The target is replication factor A protein 3 from Pucciniomycotina.

Target sequence: MERPTPRVNSARLQDHIGKTVRLIGKVISLEGESALLETSDSGQVTVKLSRTSNFADVYVEVIGRVSEDLSITELASINMGDKIDMDLVEKTVELTHRHPDIFPSSE

Starting binder: NSKYRKNRPAKILEEMAKKLGLSDEFLDELIEFYLSGSPEFREVFMQAMKNIRKIMIEKGLNVEGLYIV

The two are predicted to dock like this:
């Protein structure tokens, strides 16, 4: 059974410090080497951008490592367009953690 | 009668969920993800389908005709 990178929201970041996570968010601001994202549970997360980063859309998916300050260091990202239902994102995050036998994760 | 009989992937999930005793709330959320039409939410549905089918096989349950191609 495959064990993909776990999906998270803001509330789950503290449980994944030092681990690789998958997060969908709305880009609020871009400042040189970092981005601020609004999460599915209405939190905010700072993403430390990679040198090859290309945040070009309103919504992005980030795969990255969670730091002790709860920022995410980007390993990969995918531009997700400008129409993402963040209520559905929140439901997917919580459903996958509620059912770990059906949704096992690498971390 | 299945409320998803005209949507084969959702009907298949409903049948599999019944055989494993999964809750109606779980089923309805997964089907909402599929019916949303967005690839990222369909990915969650498809992952669940594959893994539930594997769990059924591990438990010795009949999975004939319960697949997505």
């Amino acid at each position: 059974m495959e064990r993909p990178t776990p999906r998270v929201n803001s509330a789950r970041l503290q449980d994944h410090i030092g681990k690789t996570v998958r997060l969908i968010g709305k880009v609020i601001s871009l400042e040189g080497e970092s981005a601020l994202l609004e999460t599915s549970d209405s939190g905010q997360v700072t993403v430390k951008l990679s040198r090859t980063s290309n945040f070009a859309d309103v919504y992005v998916e980030v795969i990255g490592r969670v730091s002790e300050d709860l920022s995410i260091t980007e390993l990969a990202s995918i531009n997700m367009g400008d129409k993402i239902d963040m209520d559905l994102v929140e439901k997917t995050v919580e459903l996958t953690h509620r059912h770990p036998d059906i949704f096992p994760s690498s971390e | 009668n299945s409320k998803y009989r005209k949507n084969r992937p959702a009907k298949i999930l409903e049948e599999m969920a019944k055989k494993l005793g999964l809750s109606d709330e779980f089923l309805d959320e997964l089907i909402e993800f599929y019916l949303s039409g967005s690839p990222e939410f369909r990915e969650v549905f498809m992952q669940a389908m594959k893994n539930i089918r594997k769990i059924m096989i591990e438990k010795g349950l009949n999975v004939e005709g319960l697949y997505i191609v």

All structures and effects on binding described here are computed predictions, not measurements.

## Variant 1

E32P/F33Y/E43Q ranks worse than the starting design, which remains the baseline. The binder gives up the salt bridges from Glu32 to target Lys91 and from Glu43 to target Arg7 and Arg22. Its new Tyr33 hydrogen-bonds to target Thr92, but nearby hydrophobic contacts disappear. Proline may also disturb the binder's second helix, so several causes are plausible.

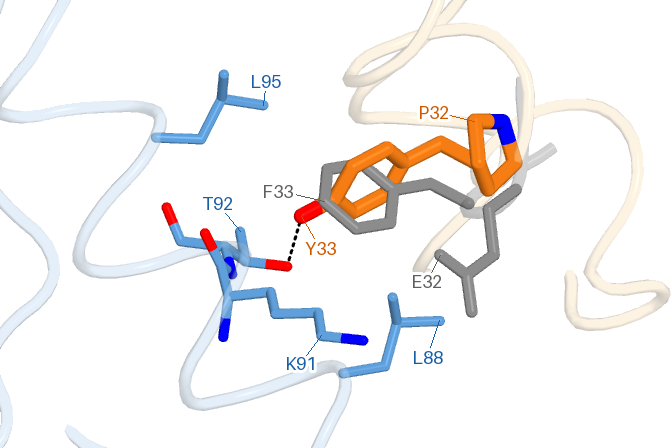
F33Y and E32P by target Leu88, Lys91, Thr92 and Leu95, with old side chains gray, new ones orange and target residues blue. The close-ups each come from a single predicted structure, whose polar contacts are dashed; the text goes by what most predictions agree on, which may be fewer bonds.

## Variant 2

With F26H/F41S/N51Y, predicted binding is greatly reduced. In the baseline, binder Phe26 lies against target Leu95, His99, Ile102 and Phe103. On the binder's third helix, Phe41 covers target Leu88, Val89 and Thr92, and Asn51 hydrogen-bonds to the backbone of target Ile102. The variant cannot be placed reliably, perhaps because polar side chains are poor replacements for the phenyl rings.

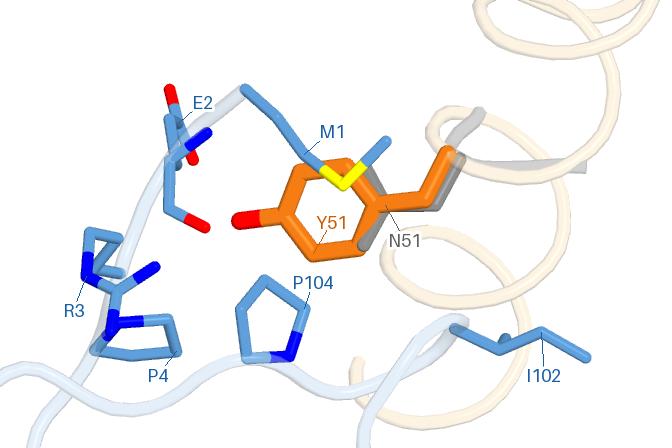
N51Y near target Met1, Ile102 and Pro104, with the variant laid onto the baseline's pose.

## Variant 3

E29M/S36V/V44E makes the modelled interaction much weaker. Binder Val44 rests against target Thr92 and Phe103, whereas Glu44 pairs with target Arg7, and the binder shifts. Its Met29 lies along the target helix without the old salt bridge to Arg98, and its Val36 makes no lasting contact. A charge at a largely nonpolar site may be what moves the binder.

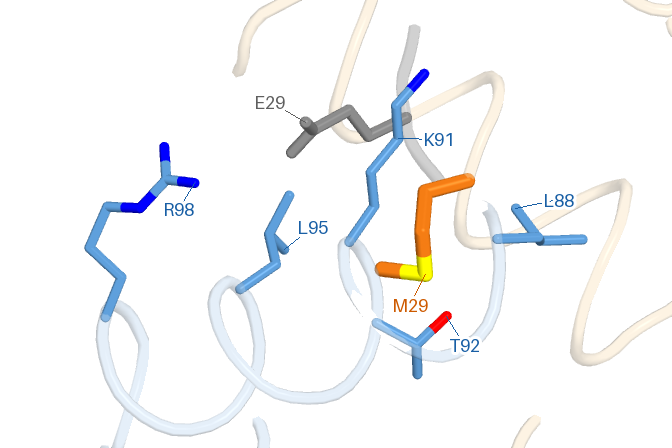
E29M beside target Leu88, Lys91, Thr92, Leu95 and Arg98.

## Variant 4

Predicted affinity rises with E29I/F33L/E40V, which becomes the baseline. Binder Ile29 keeps the contact with target Leu95, while binder Glu25 takes over the salt bridge to target Arg98. The binder's Leu33 reaches only target Leu88, covering less than phenylalanine does. Binder Val40 stays against target Met80, a nonpolar neighbour that probably suits valine better than glutamate.

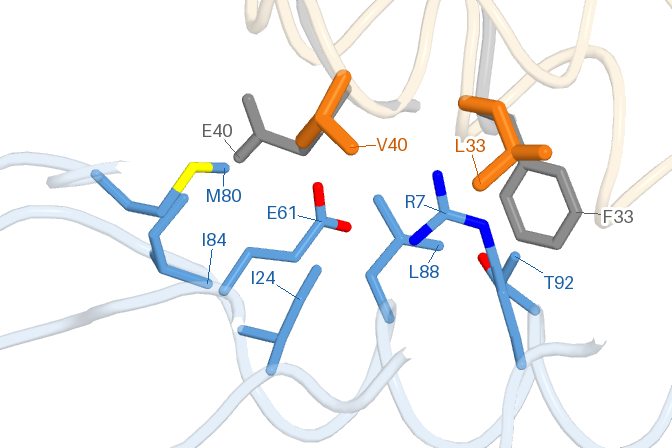
E40V and F33L with target residues including Met80, Ile84, Leu88 and Thr92.

## Variant 5

E25L/F26Y/I52V ranks far worse than the new baseline. Binder Leu25 cannot form the salt bridge to target Arg98, and binder Tyr26 keeps target Leu95 and His99 but loses Ile102. The shorter Val52 still reaches target Ile102. The missing charge pair and a poorly accommodated hydroxyl could both contribute.

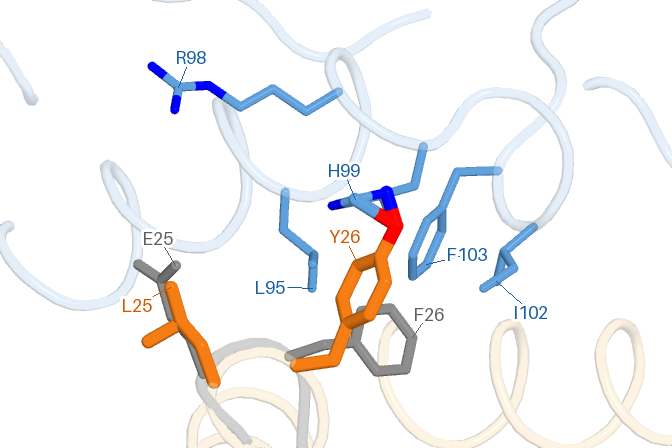
F26Y and E25L near target Leu95, Arg98, His99 and Ile102.

## Variant 6

For L22A/F41Q/K50R, predicted affinity falls sharply. Shortening Leu22 in the binder's loop removes its contact with target Ile102, and Gln41 only grazes target Leu88 and Val89, which the phenyl ring covers. Binder Arg50 gains a salt bridge to target Glu2, apparently too little to offset the lost hydrophobic contact.

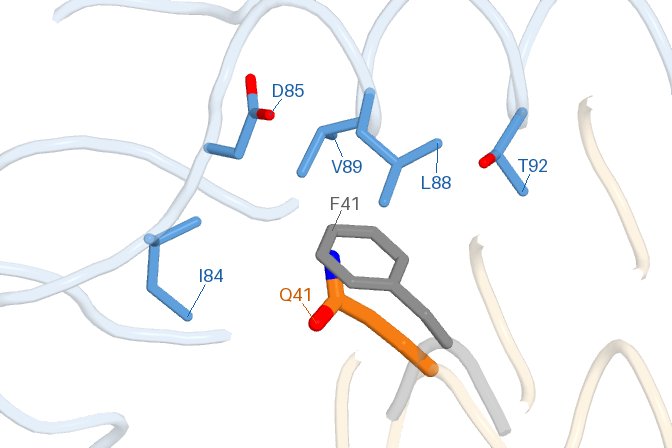
F41Q beside target Asp85, Leu88 and Val89.

## Variant 7

The modelled interaction gets weaker with I29E/L33V/Q47I. Binder Glu29 takes target Arg98 from binder Glu25, so that salt bridge merely moves. Ile47 extends the binder's reach from target Phe103 to Glu2 and Pro4, but Val33 only skims the target helix around Leu88. Valine may be too short there, and it favours helices less than leucine does.

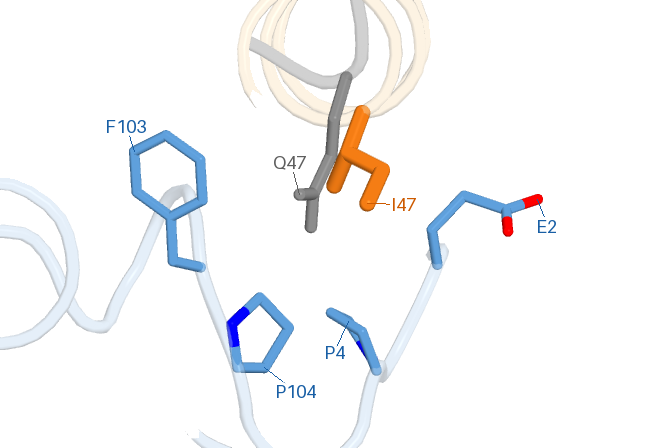
Q47I among target Glu2, Pro4, Phe103 and Pro104.

## Variant 8

E25V/F26H/F41H greatly reduces predicted binding. Binder His26 hydrogen-bonds to target His99 but loses Ile102, and binder Val25 gives up target Arg98. The binder's His41 still meets target Leu88 and Val89, though with a more polar ring, while its Val44 and Gln47 lose target Phe103. New salt bridges from binder Glu43 to target Arg7 and Arg22 do not appear to compensate.

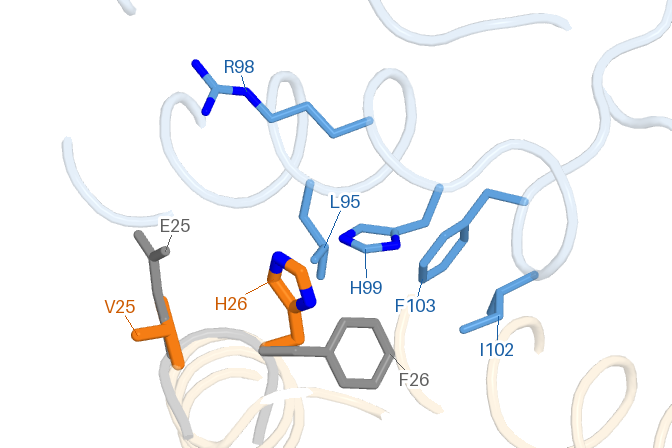
F26H and E25V near target Leu95, Arg98, His99 and Ile102.

## Variant 9

F26L/V44L/A48E ranks far worse. No reliable bound arrangement emerges, so only the old contacts offer clues. Binder Val44 and Ala48 both sit against target Phe103, where added bulk and a buried charge would probably fit badly. Leu26 also removes the binder's aromatic ring beside target Leu95, His99 and Ile102.

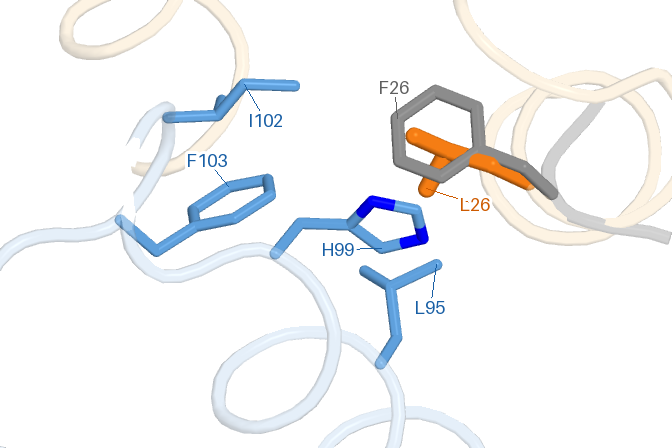
F26L with target Leu95, His99, Ile102 and Phe103.

## Variant 10

Predicted affinity falls with E25K/S38A/N51T. Binder Lys25 puts a positive charge near target Arg98, presumably turning attraction into repulsion. Binder Thr51 preserves the hydrogen bond to the backbone of target Ile102 but loses Met1. In the binder's loop, Ala38 gives up only a faint contact with target Ile84.

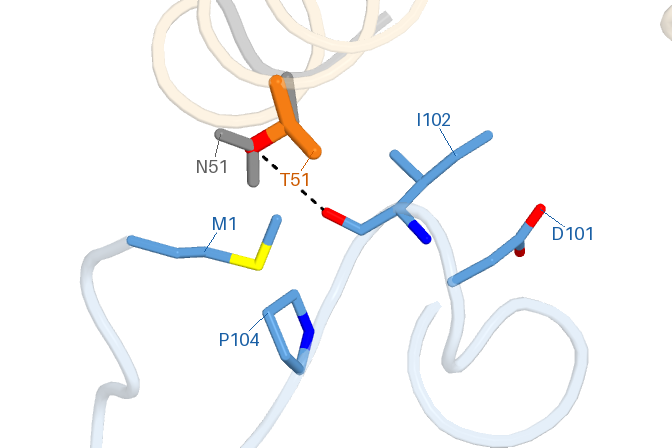
N51T near target Met1, Asp101, Ile102 and Pro104.

## Variant 11

With I29V/L33Y/I52W, the modelled interaction gets much weaker. Binder Trp52 loses the contact that isoleucine makes with target Ile102, possibly because it is too bulky. Binder Val29 meets target Lys91 instead of Leu95, which binder Leu30 also loses. As in variant 1, Tyr33 hydrogen-bonds to target Thr92 while neighbouring hydrophobic contacts disappear.

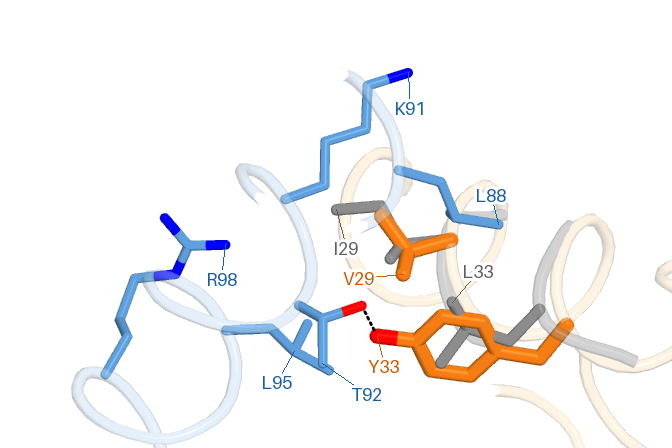
L33Y and I29V beside target Leu88, Lys91, Thr92 and Leu95.

## Variant 12

F26M/N51D/I55V brings a large fall in predicted affinity. Binder Met26 loses target Ile102, and binder Asp51 no longer hydrogen-bonds to that residue's backbone, plausibly because aspartate lacks asparagine's donor group. Binder Val55 still touches target Ile102, but the binder's Val44 and Gln47 come away from target Phe103.

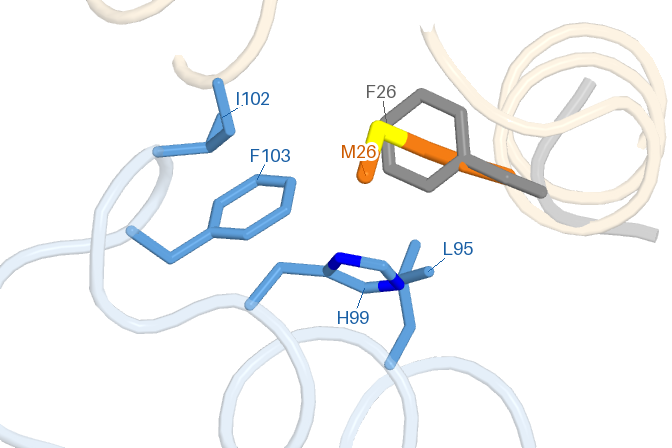
F26M with target Leu95, His99, Ile102 and Phe103.

## Variant 13

Predicted binding is essentially unchanged by A10M/I29E/L33F, and the baseline stays. The restored binder Glu29 pairs with target Arg98 in place of Glu25, and Phe33 again spans target Leu88, Lys91, Thr92 and Leu95. Binder Met10 makes no lasting target contact. Since reversing two substitutions from variant 4 costs little, E40V may explain that earlier gain, although A10M prevents a clean comparison.

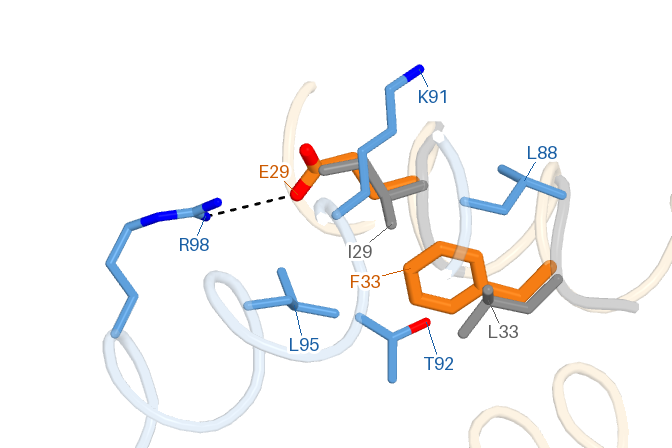
L33F and I29E beside target Leu88, Lys91, Thr92, Leu95 and Arg98.

## Variant 14

A10L/L13M/Q47E improves predicted binding and becomes the baseline. Leu10 and Met13, on the binder's first helix, have no persistent contact with the target, and binder Glu47 lies against target Phe103 just as glutamine does. The contacts do not explain the gain.

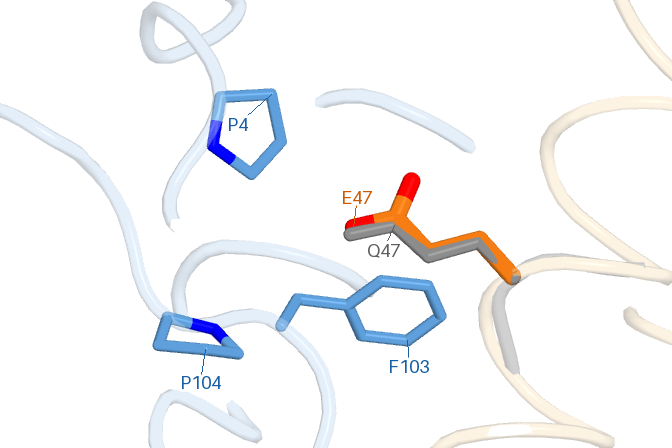
Q47E near target Pro4, Phe103 and Pro104.

## Variant 15

E25Q/S38D/E47Q ranks about level with the baseline and is not kept. Binder Gln25 only brushes target Arg98, binder Asp38 lies loosely by target Lys83 and Ile84, and binder Gln47 keeps target Phe103. Unless opposing effects cancel, neither the salt bridge to Arg98 nor the charge at binder position 47 seems essential.

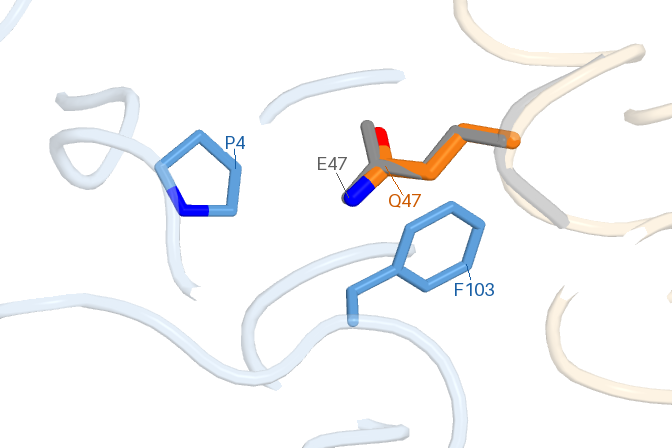
E47Q near target Pro4 and Phe103.

## Variant 16

E32D/S38K/E47D leaves predicted affinity about the same, so the baseline stands. The binder's shorter Asp32 loses the salt bridge to target Lys91, and its Asp47 no longer reaches target Phe103. Binder Lys38 adds a hydrogen bond to the backbone of target Lys83. Either that bond offsets the losses or these contacts matter little.

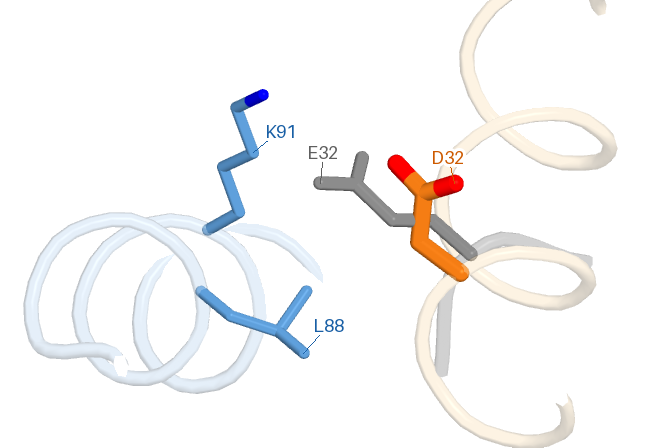
E32D beside target Leu88 and Lys91.

## Final design

The best design is variant 14, which carries A10L/L13M/E29I/F33L/E40V/Q47E. It ranks better than the start, and its interface is predicted with confidence.

Final binder: NSKYRKNRPLKIMEEMAKKLGLSDEFLDILIELYLSGSPVFREVFMEAMKNIRKIMIEKGLNVEGLYIV

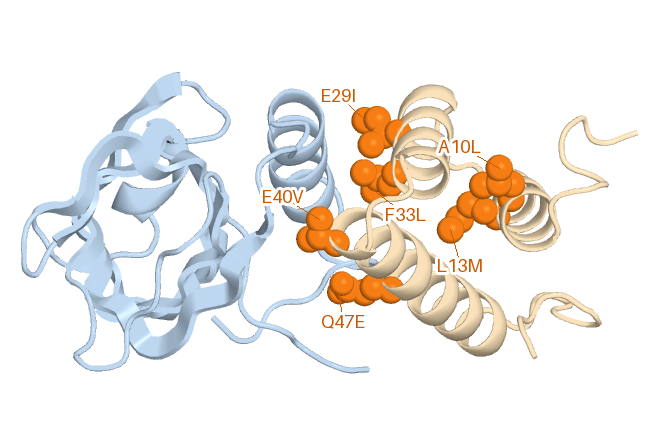
The whole final complex, with the target pale blue, the binder pale orange and side chains that differ from the start as orange spheres.

## What this target wants

The predictions favour a hydrophobic binder face covering Leu88, Val89 and Leu95 on the target helix and Ile102 and Phe103 in the following loop. Because substitutions come in groups, the preferences at single positions are inferences.

On the binder, phenylalanine is favoured at 26 and 41, valine at 44 and isoleucine at 52: every variant that changes one of them ranks far worse. Leu22 and a small Ala48 help enclose the target loop, and Asn51 supplies a hydrogen bond to its backbone. Valine at binder position 40 appears to suit target Met80, and position 33 accepts leucine or phenylalanine. A glutamate at 25 or 29 can pair with target Arg98, though this seems optional.

The predictions argue against polar replacements for the binder's Phe26 and Phe41, negative charge at 44, 48 or 51, positive charge at 25, proline at 32 and a bulky ring at 52. Above all, they disfavour giving up contact with target Ile102 in exchange for new salt bridges or hydrogen bonds.